The target was a PhnB-like domain-containing protein from Pseudomonadota: MQTAPHVNFKGNCREAFNFYAETFGGRIVFAMTYGEAPGSENAPAEVRRQIIHARVDFGGQYLLGCDAPADRYQAPQGFAVMAALEKPADAERVFKALAESGTISMPFQETFWAHGFGMCTDRFGTPWMVNCAKPPEALEAVRGRSSASAGRA

The starting design was a minibinder of 71 residues: MKKELYTNDKGIKLVAVRDPEENAWYLRYYDPKGKYQDIAKQKPDPKLLNDDEIIEIFAEAVAAYVRIFLN

Predicted starting complex, target first:
């Protein structure tokens, strides 16, 4: 079984997917425009260049997307795509890139479970969470230190 | 290699077609009179996508097309 988010855009799906490929290190592996579809012959050039379906891959994970027809577009809401990164510096870089010209709902910061965690909606309307989790042994080492300190008393 | 992805009672068909000479895939659209055109040509990297995965991506694209244009 496989699942992946499908995200609607308002005419900028290709720009968004190029940005995600650059930001996360991936590739657009499929893109079909409205202009390639039978039935679009009389559409404006701007519409004909828009995406009916695309997929961007990140080495085994992927997103799907399209430019929704203008009368059917709704901004993505009620979910977030979670990006988990192993290195705090990478996670901070990715968060800043996603948040640029977007809206930050939670600034990127340390939590009890993460070296860094933040939430934003990017300039294309996609909601994100970026997480750089603490390793389980780091949490257990903190517990062990706390226990050892209590025992010294 | 060919994989039919969609057909309806008006004779419209959409078929994923592999061209081994060009190492390419495309979507073949048949109109109600049986005339066809090839669209959405892709040259996938075989290190990233196998044939079944490419067919699945074309099936996703066909679903989008059918919803928007053939409802």
């Amino acid at each position: 079984m496989q699942t992946a988010p499908h995200v609607n855009f308002k005419g900028n799906c290709r720009e968004a997917f190029n940005f995600y490929a650059e930001t996360f290190g991936g590739r657009i592996v499929f893109a079909m425009t409205y202009g390639e579809a039978p039935g679009s012959e009389n559409a404006p050039a701007e519409v004909r260049r828009q995406i009916i379906h695309a997929r961007v891959d990140f080495g085994g994970q992927y997103l799907l997307g399209c430019d929704a027809p203008a009368d059917r577009y709704q901004a993505p809401q009620g979910f977030a795509v979670m990006a988990a990164l192993e290195k705090p510096a990478d996670a901070e870089r990715v968060f800043k890139a996603l948040a640029e010209s977007g809206t930050i709902s939670m600034p990127f910061q340390e939590t009890f479970w993460a070296h860094g965690f933040g939430m934003c909606t990017d300039r294309f309307g996609t909601p994100w969470m970026v997480n750089c989790a603490k390793p389980p042994e780091a949490l257990e080492a903190v517990r062990g230190r706390s226990s050892a300190s209590a025992g010294r008393a | 290699m060919k994989k039919e992805l969609y057909t309806n009672d008006k004779g419209i068909k959409l078929v994923a077609v592999r061209d081994p000479e060009e190492n390419a895939w495309y979507l073949r659209y048949y109109d109600p009179k049986g005339k066809y055109q090839d669209i959405a040509k892709q040259k996938p990297d075989p290190k990233l996508l196998n044939d079944d995965e490419i067919i699945e991506i074309f099936a996703e694209a066909v679903a989008a097309y059918v919803r928007i244009f053939l409802n």

The site combined a stretch of target sheet, carrying F30, M32, I52, H53 and R55, with nearby Y34 and a loop around P38. The binder laid its helix across this surface, with I57, E60 and A61 on the sheet and Y65, I68 and F69 gathered around target I52, Y34 and the loop. The binder's fourth strand ran past target F30 and M32, and the loop after it reached target R27 and V29.

All structures and outcomes here were computed, with each verdict resting on a score for the predicted interface and none on an experiment. Each variant was made from, and compared with, the best design so far, called the incumbent.

I39D, in the binder's fourth strand, was inferior by the score and was dropped. The isoleucine had only grazed target M32, E36 and P38, and the aspartate stayed in marginal contact with the last two. Farther off, binder F69 lost its packing against target A37, G39 and I52. A carboxylate may have been unwelcome between a proline ring and the acidic target E36.

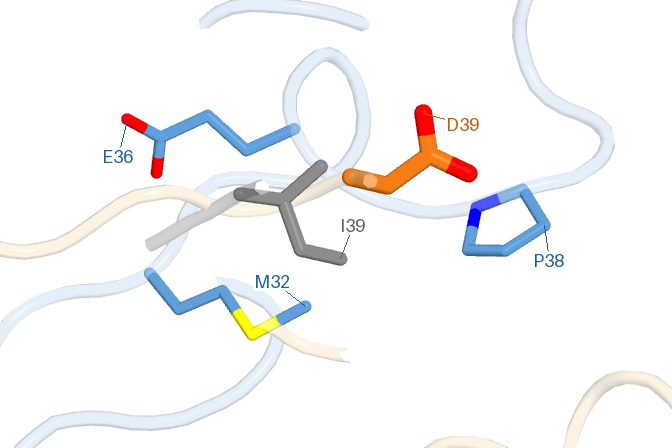
Binder substitution I39D, with the old side chain in gray, the new one in orange, and target M32, E36 and P38 in blue. Dashes in these pictures mark polar contacts in a single prediction; only those that persist from model to model count as bonds in the text.

A61V, in the helix, was predicted to be helpful, and this variant became the incumbent. Alanine had rested on target F30 and H53, and valine reached M32 as well, probably filling a hydrophobic space more fully. The surroundings adjusted too: binder I39 settled on target M32, binder A40 moved from M32 to F30, and binder E56 formed a salt bridge with target R55. Binder Q42 gave up its packing on F30 and its hydrogen bond to the backbone of target A31.

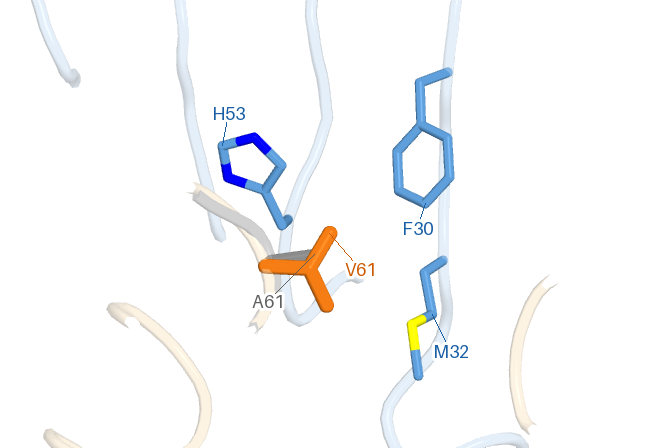
Binder A61V beside target F30, M32 and H53.

The loop substitution L48V left the score about level and was not kept. Valine lay against target R27 and V29 just as leucine had, which suggested that a shorter aliphatic side chain sufficed there. Binder I68 lost contact with target I52 at no evident cost.

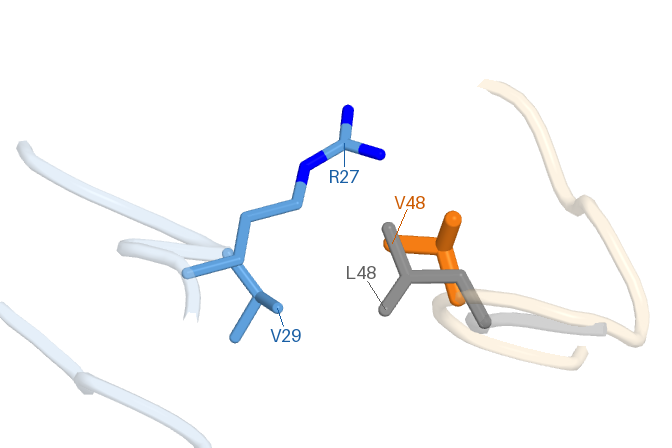
Binder L48V with target R27 and V29.

With V61T, the design was far inferior by the score. Threonine touched the same target residues as valine, F30, M32 and H53, while binder I39 left M32 and binder A40 shifted back to it from F30. The two side chains are close in shape, so the likely cost was burying a hydroxyl where a methyl group had met largely nonpolar neighbors. Valine stayed.

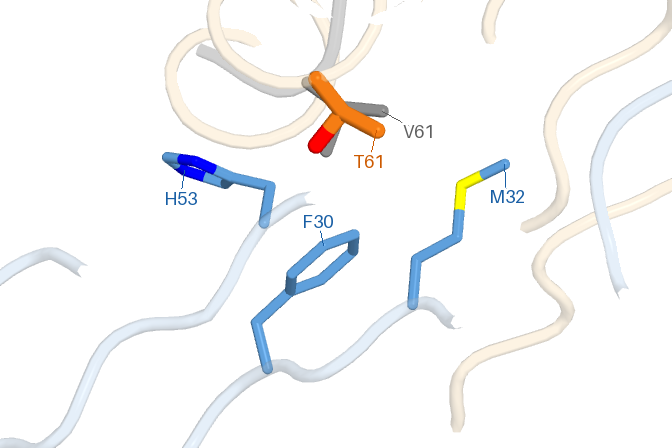
Binder V61T among target F30, M32 and H53.

Q42I, in the fourth strand, was predicted to be harmless but brought no gain, so the incumbent stood. Glutamine had only brushed target V29 and F30, whereas isoleucine packed against the F30 ring. Extra hydrophobic contact from this position apparently counted for little.

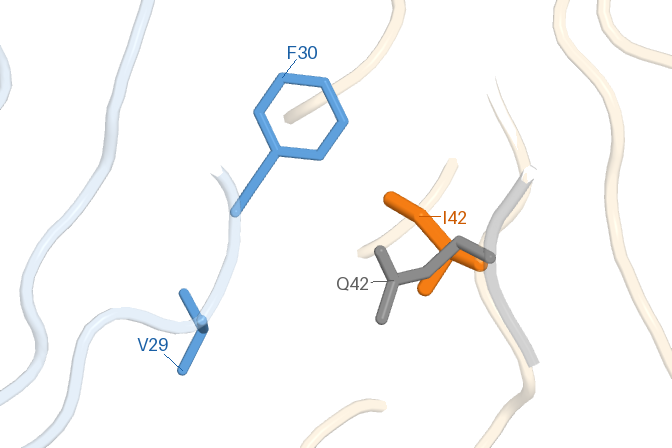
Binder Q42I near target V29 and F30.

A variant combining Y29I, I39V, E56H and Y65I was far inferior by the score and was discarded. Binder Y65 had covered target A37, P38 and I52 and hydrogen-bonded to the P38 backbone. Isoleucine, shorter and without a hydroxyl, kept only the packing on P38. Binder H56 lost the salt bridge to target R55, and binder V39 no longer reached target M32, although binder I29 still met P38. Any of these losses could have mattered, and their shares could not be separated.

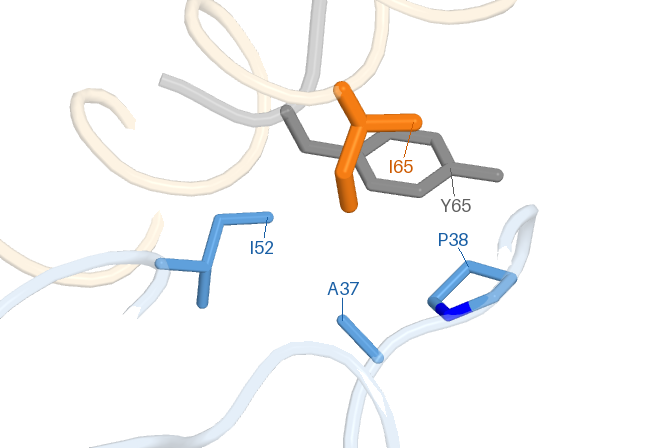
Binder Y65I with target A37, P38 and I52.

Together, L49Y, E56D, I57Q and F69W were predicted to be very harmful, and none was retained. The variant could not be placed reliably on the target, so its contacts were unknown. In the incumbent, L49 had touched target V29, E56 had paired with target R55, I57 had lain on target F30 and R55, and F69 had met target Y34, G39 and I52. Added bulk at 49 and 69 or a polar amide at 57 might have spoiled the fit.

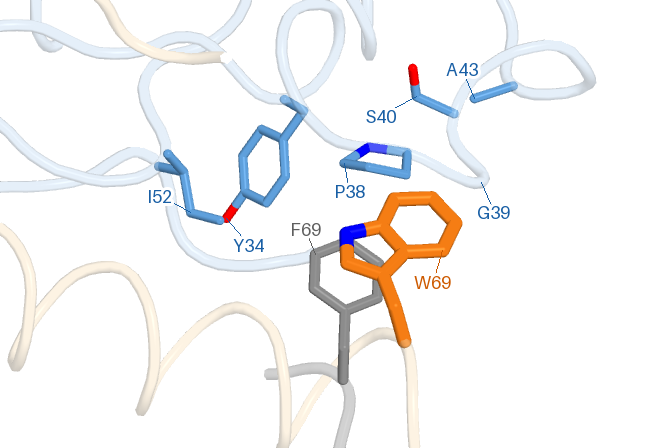
Binder F69W with target Y34, P38, G39, S40, A43 and I52.

V61H was far inferior by the score, and the incumbent was unchanged. No dependable binding geometry emerged. Valine had sat among target F30, M32 and H53, and an imidazole ring was plausibly too large and too polar for that space.

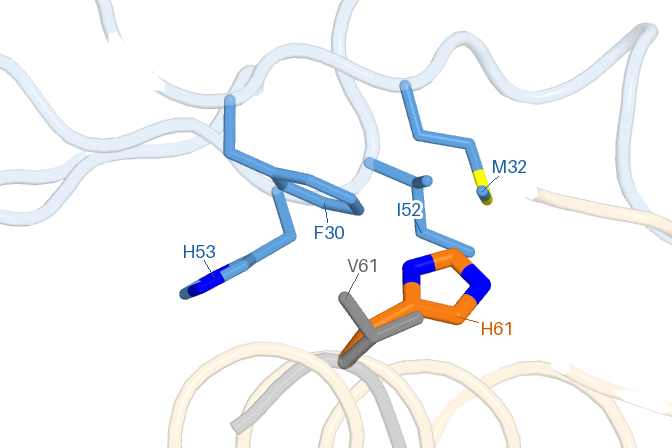
Binder V61H with target F30, M32, I52 and H53.

The set Q37M, L48F, E56D and V61L was predicted to be strongly harmful and was rejected. Binder L61 kept the partners that valine had, and binder M37, like glutamine, hardly reached target P38. Binder F48 held target R27 but lost V29, the shorter D56 no longer formed a salt bridge with target R55, and the backbone of binder I68 lost a hydrogen bond to target R72. Crowding by leucine and the broken salt bridge were both possible causes, but neither was isolated.

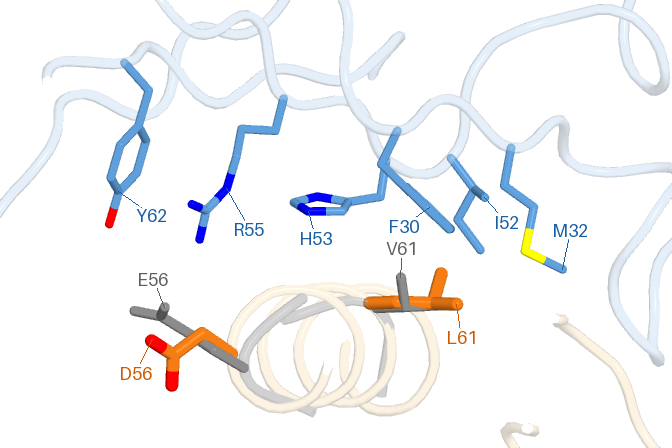
Binder V61L and E56D with target F30, M32, I52, H53, R55 and Y62.

Near the end of the helix, I68D was neutral by the score and was not carried forward. Isoleucine had packed against target Y34, I52 and P69, with its backbone hydrogen-bonded to target R72. Aspartate stayed on Y34, hydrogen-bonded to it and formed a salt bridge with R72. Binder F69 also gained target A37 and S40, while the backbone of binder R67 lost its bond to R72. The new polar interactions seem to have roughly repaid the lost packing.

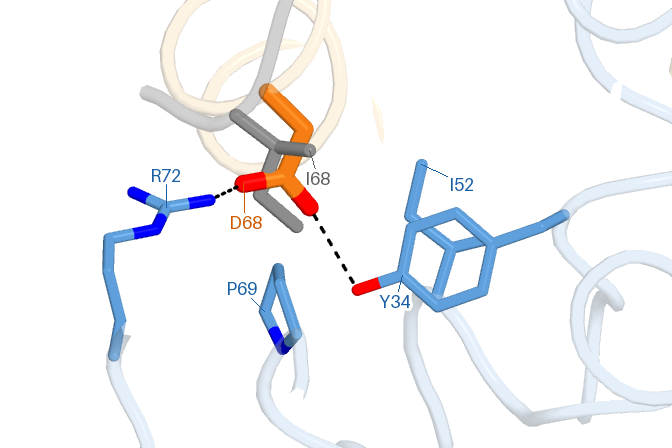
Binder I68D with target Y34, I52, P69 and R72.

A64D, one helical turn earlier, was superior by the score and gave the new incumbent. Alanine had scarcely reached target I52 and H53. Aspartate hydrogen-bonded to target H6 and H53 and packed against H6, although binder I68 slipped off target I52. Histidine rings can donate hydrogen bonds to a carboxylate, so the gain probably came from engaging polar partners that a methyl group could not use.

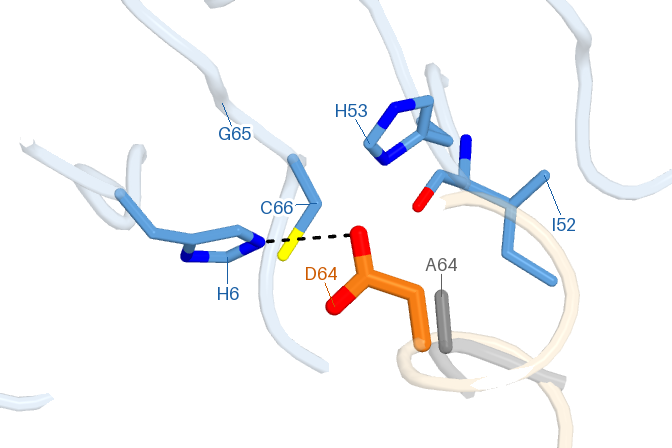
Binder A64D with target H6, I52, H53, G65 and C66.

Q37R, A40N, P44V and L48I were predicted to be helpful as a group, and all four passed into the incumbent. Binder R37 formed a salt bridge with target E41, where glutamine had merely skimmed target P38. Binder N40 touched both target F30 and M32, compared with F30 alone for alanine, and binder Q42 returned to F30. In the binder's loop, I48 kept target V29 but lost R27, and position 44 had no stable contact before or after. The new charge pair and the broader packing were reasonable explanations, though no single substitution could be credited.

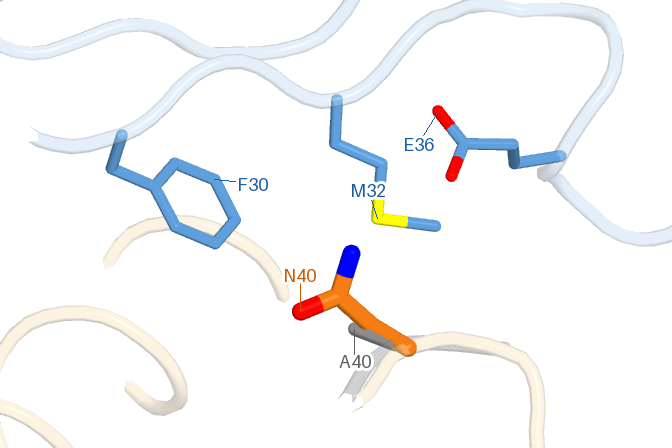
Binder A40N with target F30, M32 and E36.

The variant carrying N40D, E56D, D64E and Y65D was far inferior by the score and was set aside. It yielded no trustworthy pose from which to read new contacts. The substitutions removed the aromatic ring that had covered target A37, P38 and I52, put a charge at the position facing target F30 and M32, and altered the reach of the acids paired with target R55, H6 and H53. Carboxylates facing nonpolar surfaces may well have been part of the problem.

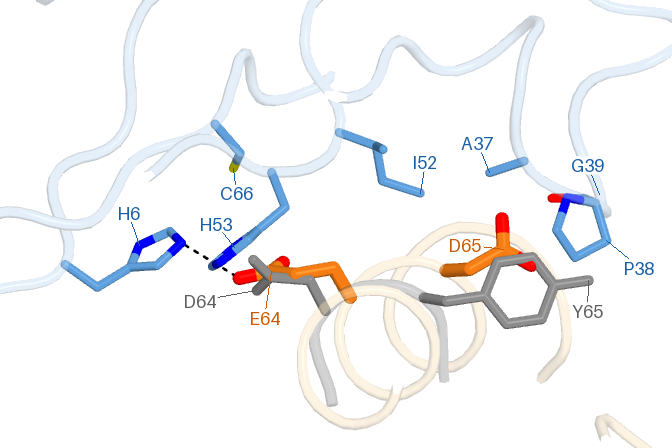
Binder Y65D and D64E with target H6, A37, P38, G39, I52, H53 and C66.

In the helix, E60H was predicted to be harmful, so glutamate remained. Glutamate had packed against target H53 and L64, hydrogen-bonded to H53 and formed a salt bridge with target R55. Histidine preserved the packing but neither polar interaction, and binder E53 replaced binder E56 as a partner of R55. This pointed to the carboxylate as a useful part of E60.

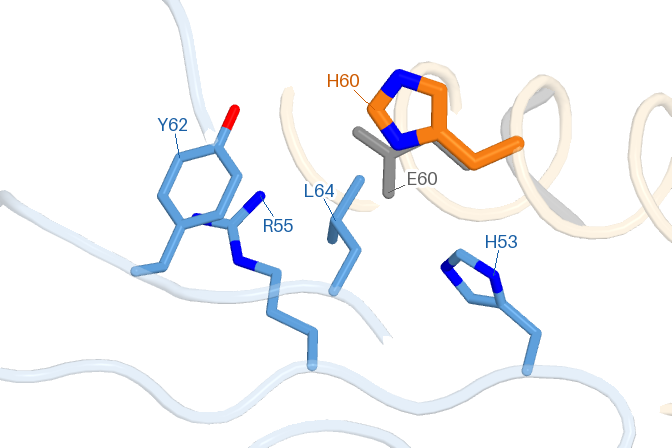
Binder E60H with target H53, R55, Y62 and L64.

Y29F, R37Y, E56Q and I57D made a variant that was far inferior by the score, and the incumbent held. The binder adopted a different pose, in which its F29 reached target M32 as well as P38, and its Y37 lay on target A37 and P38 with a hydrogen bond to E41 in place of the salt bridge. Binder Q56 lost target R55, while binder D57 paired with that arginine and gave up isoleucine's packing on target F30. Losing this hydrophobic support may have unseated the helix, but the substitutions were not tested separately.

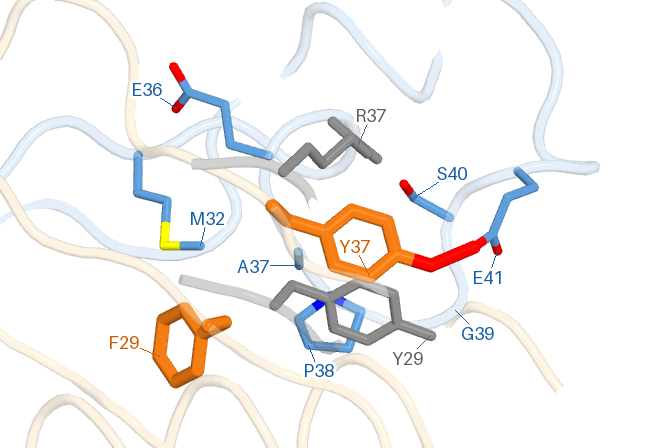
Binder R37Y and Y29F, with the old binder laid onto the new pose, beside target M32 and residues E36 through E41.

F69M was predicted to be harmless, with no advantage that would have displaced the incumbent. Methionine retained target Y34 and G39 but lacked phenylalanine's contacts with target S40 and I52, and binder F58 gained packing on target F30. A flexible hydrophobic side chain appeared able to stand in for the ring at this end of the helix.

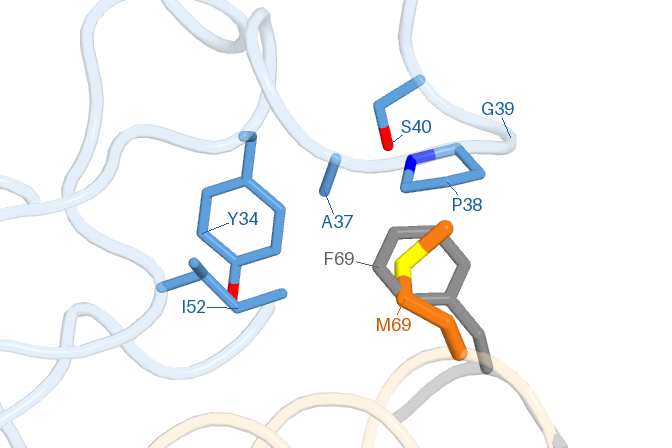
Binder F69M with target Y34, A37, P38, G39, S40 and I52.

At the neighboring position, I68M was far inferior by the score and was not adopted. Isoleucine had packed against target Y34 and P69, and methionine touched only Y34. That loss did not explain so large a drop, since aspartate had also left P69 in an earlier incumbent without penalty. One possibility was that methionine offered no polar interactions in return.

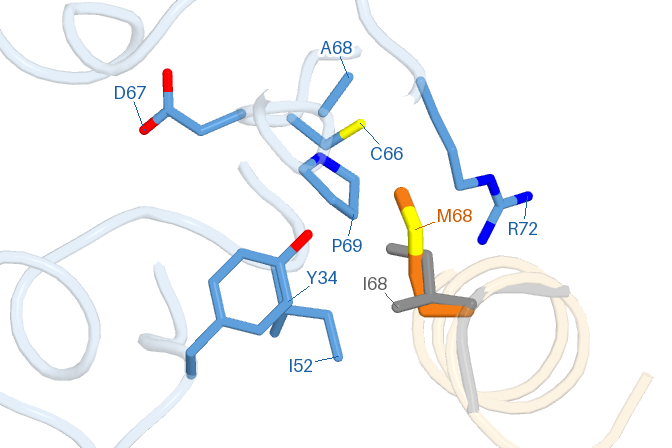
Binder I68M with target Y34, I52, P69, R72 and nearby residues.

The best design overall carried Q37R, A40N, P44V, L48I, A61V and A64D, had a confidently predicted interface, and was far superior to the start by the score: MKKELYTNDKGIKLVAVRDPEENAWYLRYYDPKGKYRDINKQKVDPKILNDDEIIEIFAEVVADYVRIFLN

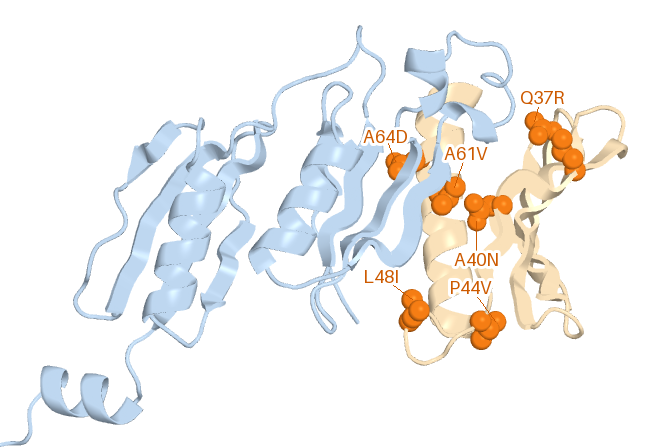
The whole final complex, with the target in pale blue, the binder in pale orange, and the side chains that differ from the start as orange spheres.

Against this target, the predictions favored a helix that combined closely fitted hydrophobic side chains with well-placed acids. Binder position 61 did best with valine against target F30 and H53. Aspartate was favored at binder position 64, facing target H6 and H53, and glutamate at 60, facing target H53 and R55. Binder position 68 accepted either isoleucine on target Y34 and P69 or aspartate bonded to Y34 and R72.

Support for the other interface positions came only from combined substitutions. Those predictions were consistent with keeping binder E56 beside target R55, binder I57 on target F30 and binder Y65 over the target's P38 loop. They also favored the group that brought binder R37 to target E41 and binder N40 to target F30 and M32. Binder positions 42, 48 and 69 were more permissive, tolerating isoleucine, valine and methionine respectively.

The predictions argued against threonine or histidine at binder position 61, aspartate at 39, histidine at 60 and methionine at 68. Less directly, they also disfavored polar replacements for binder I57 and removal of the Y65 ring.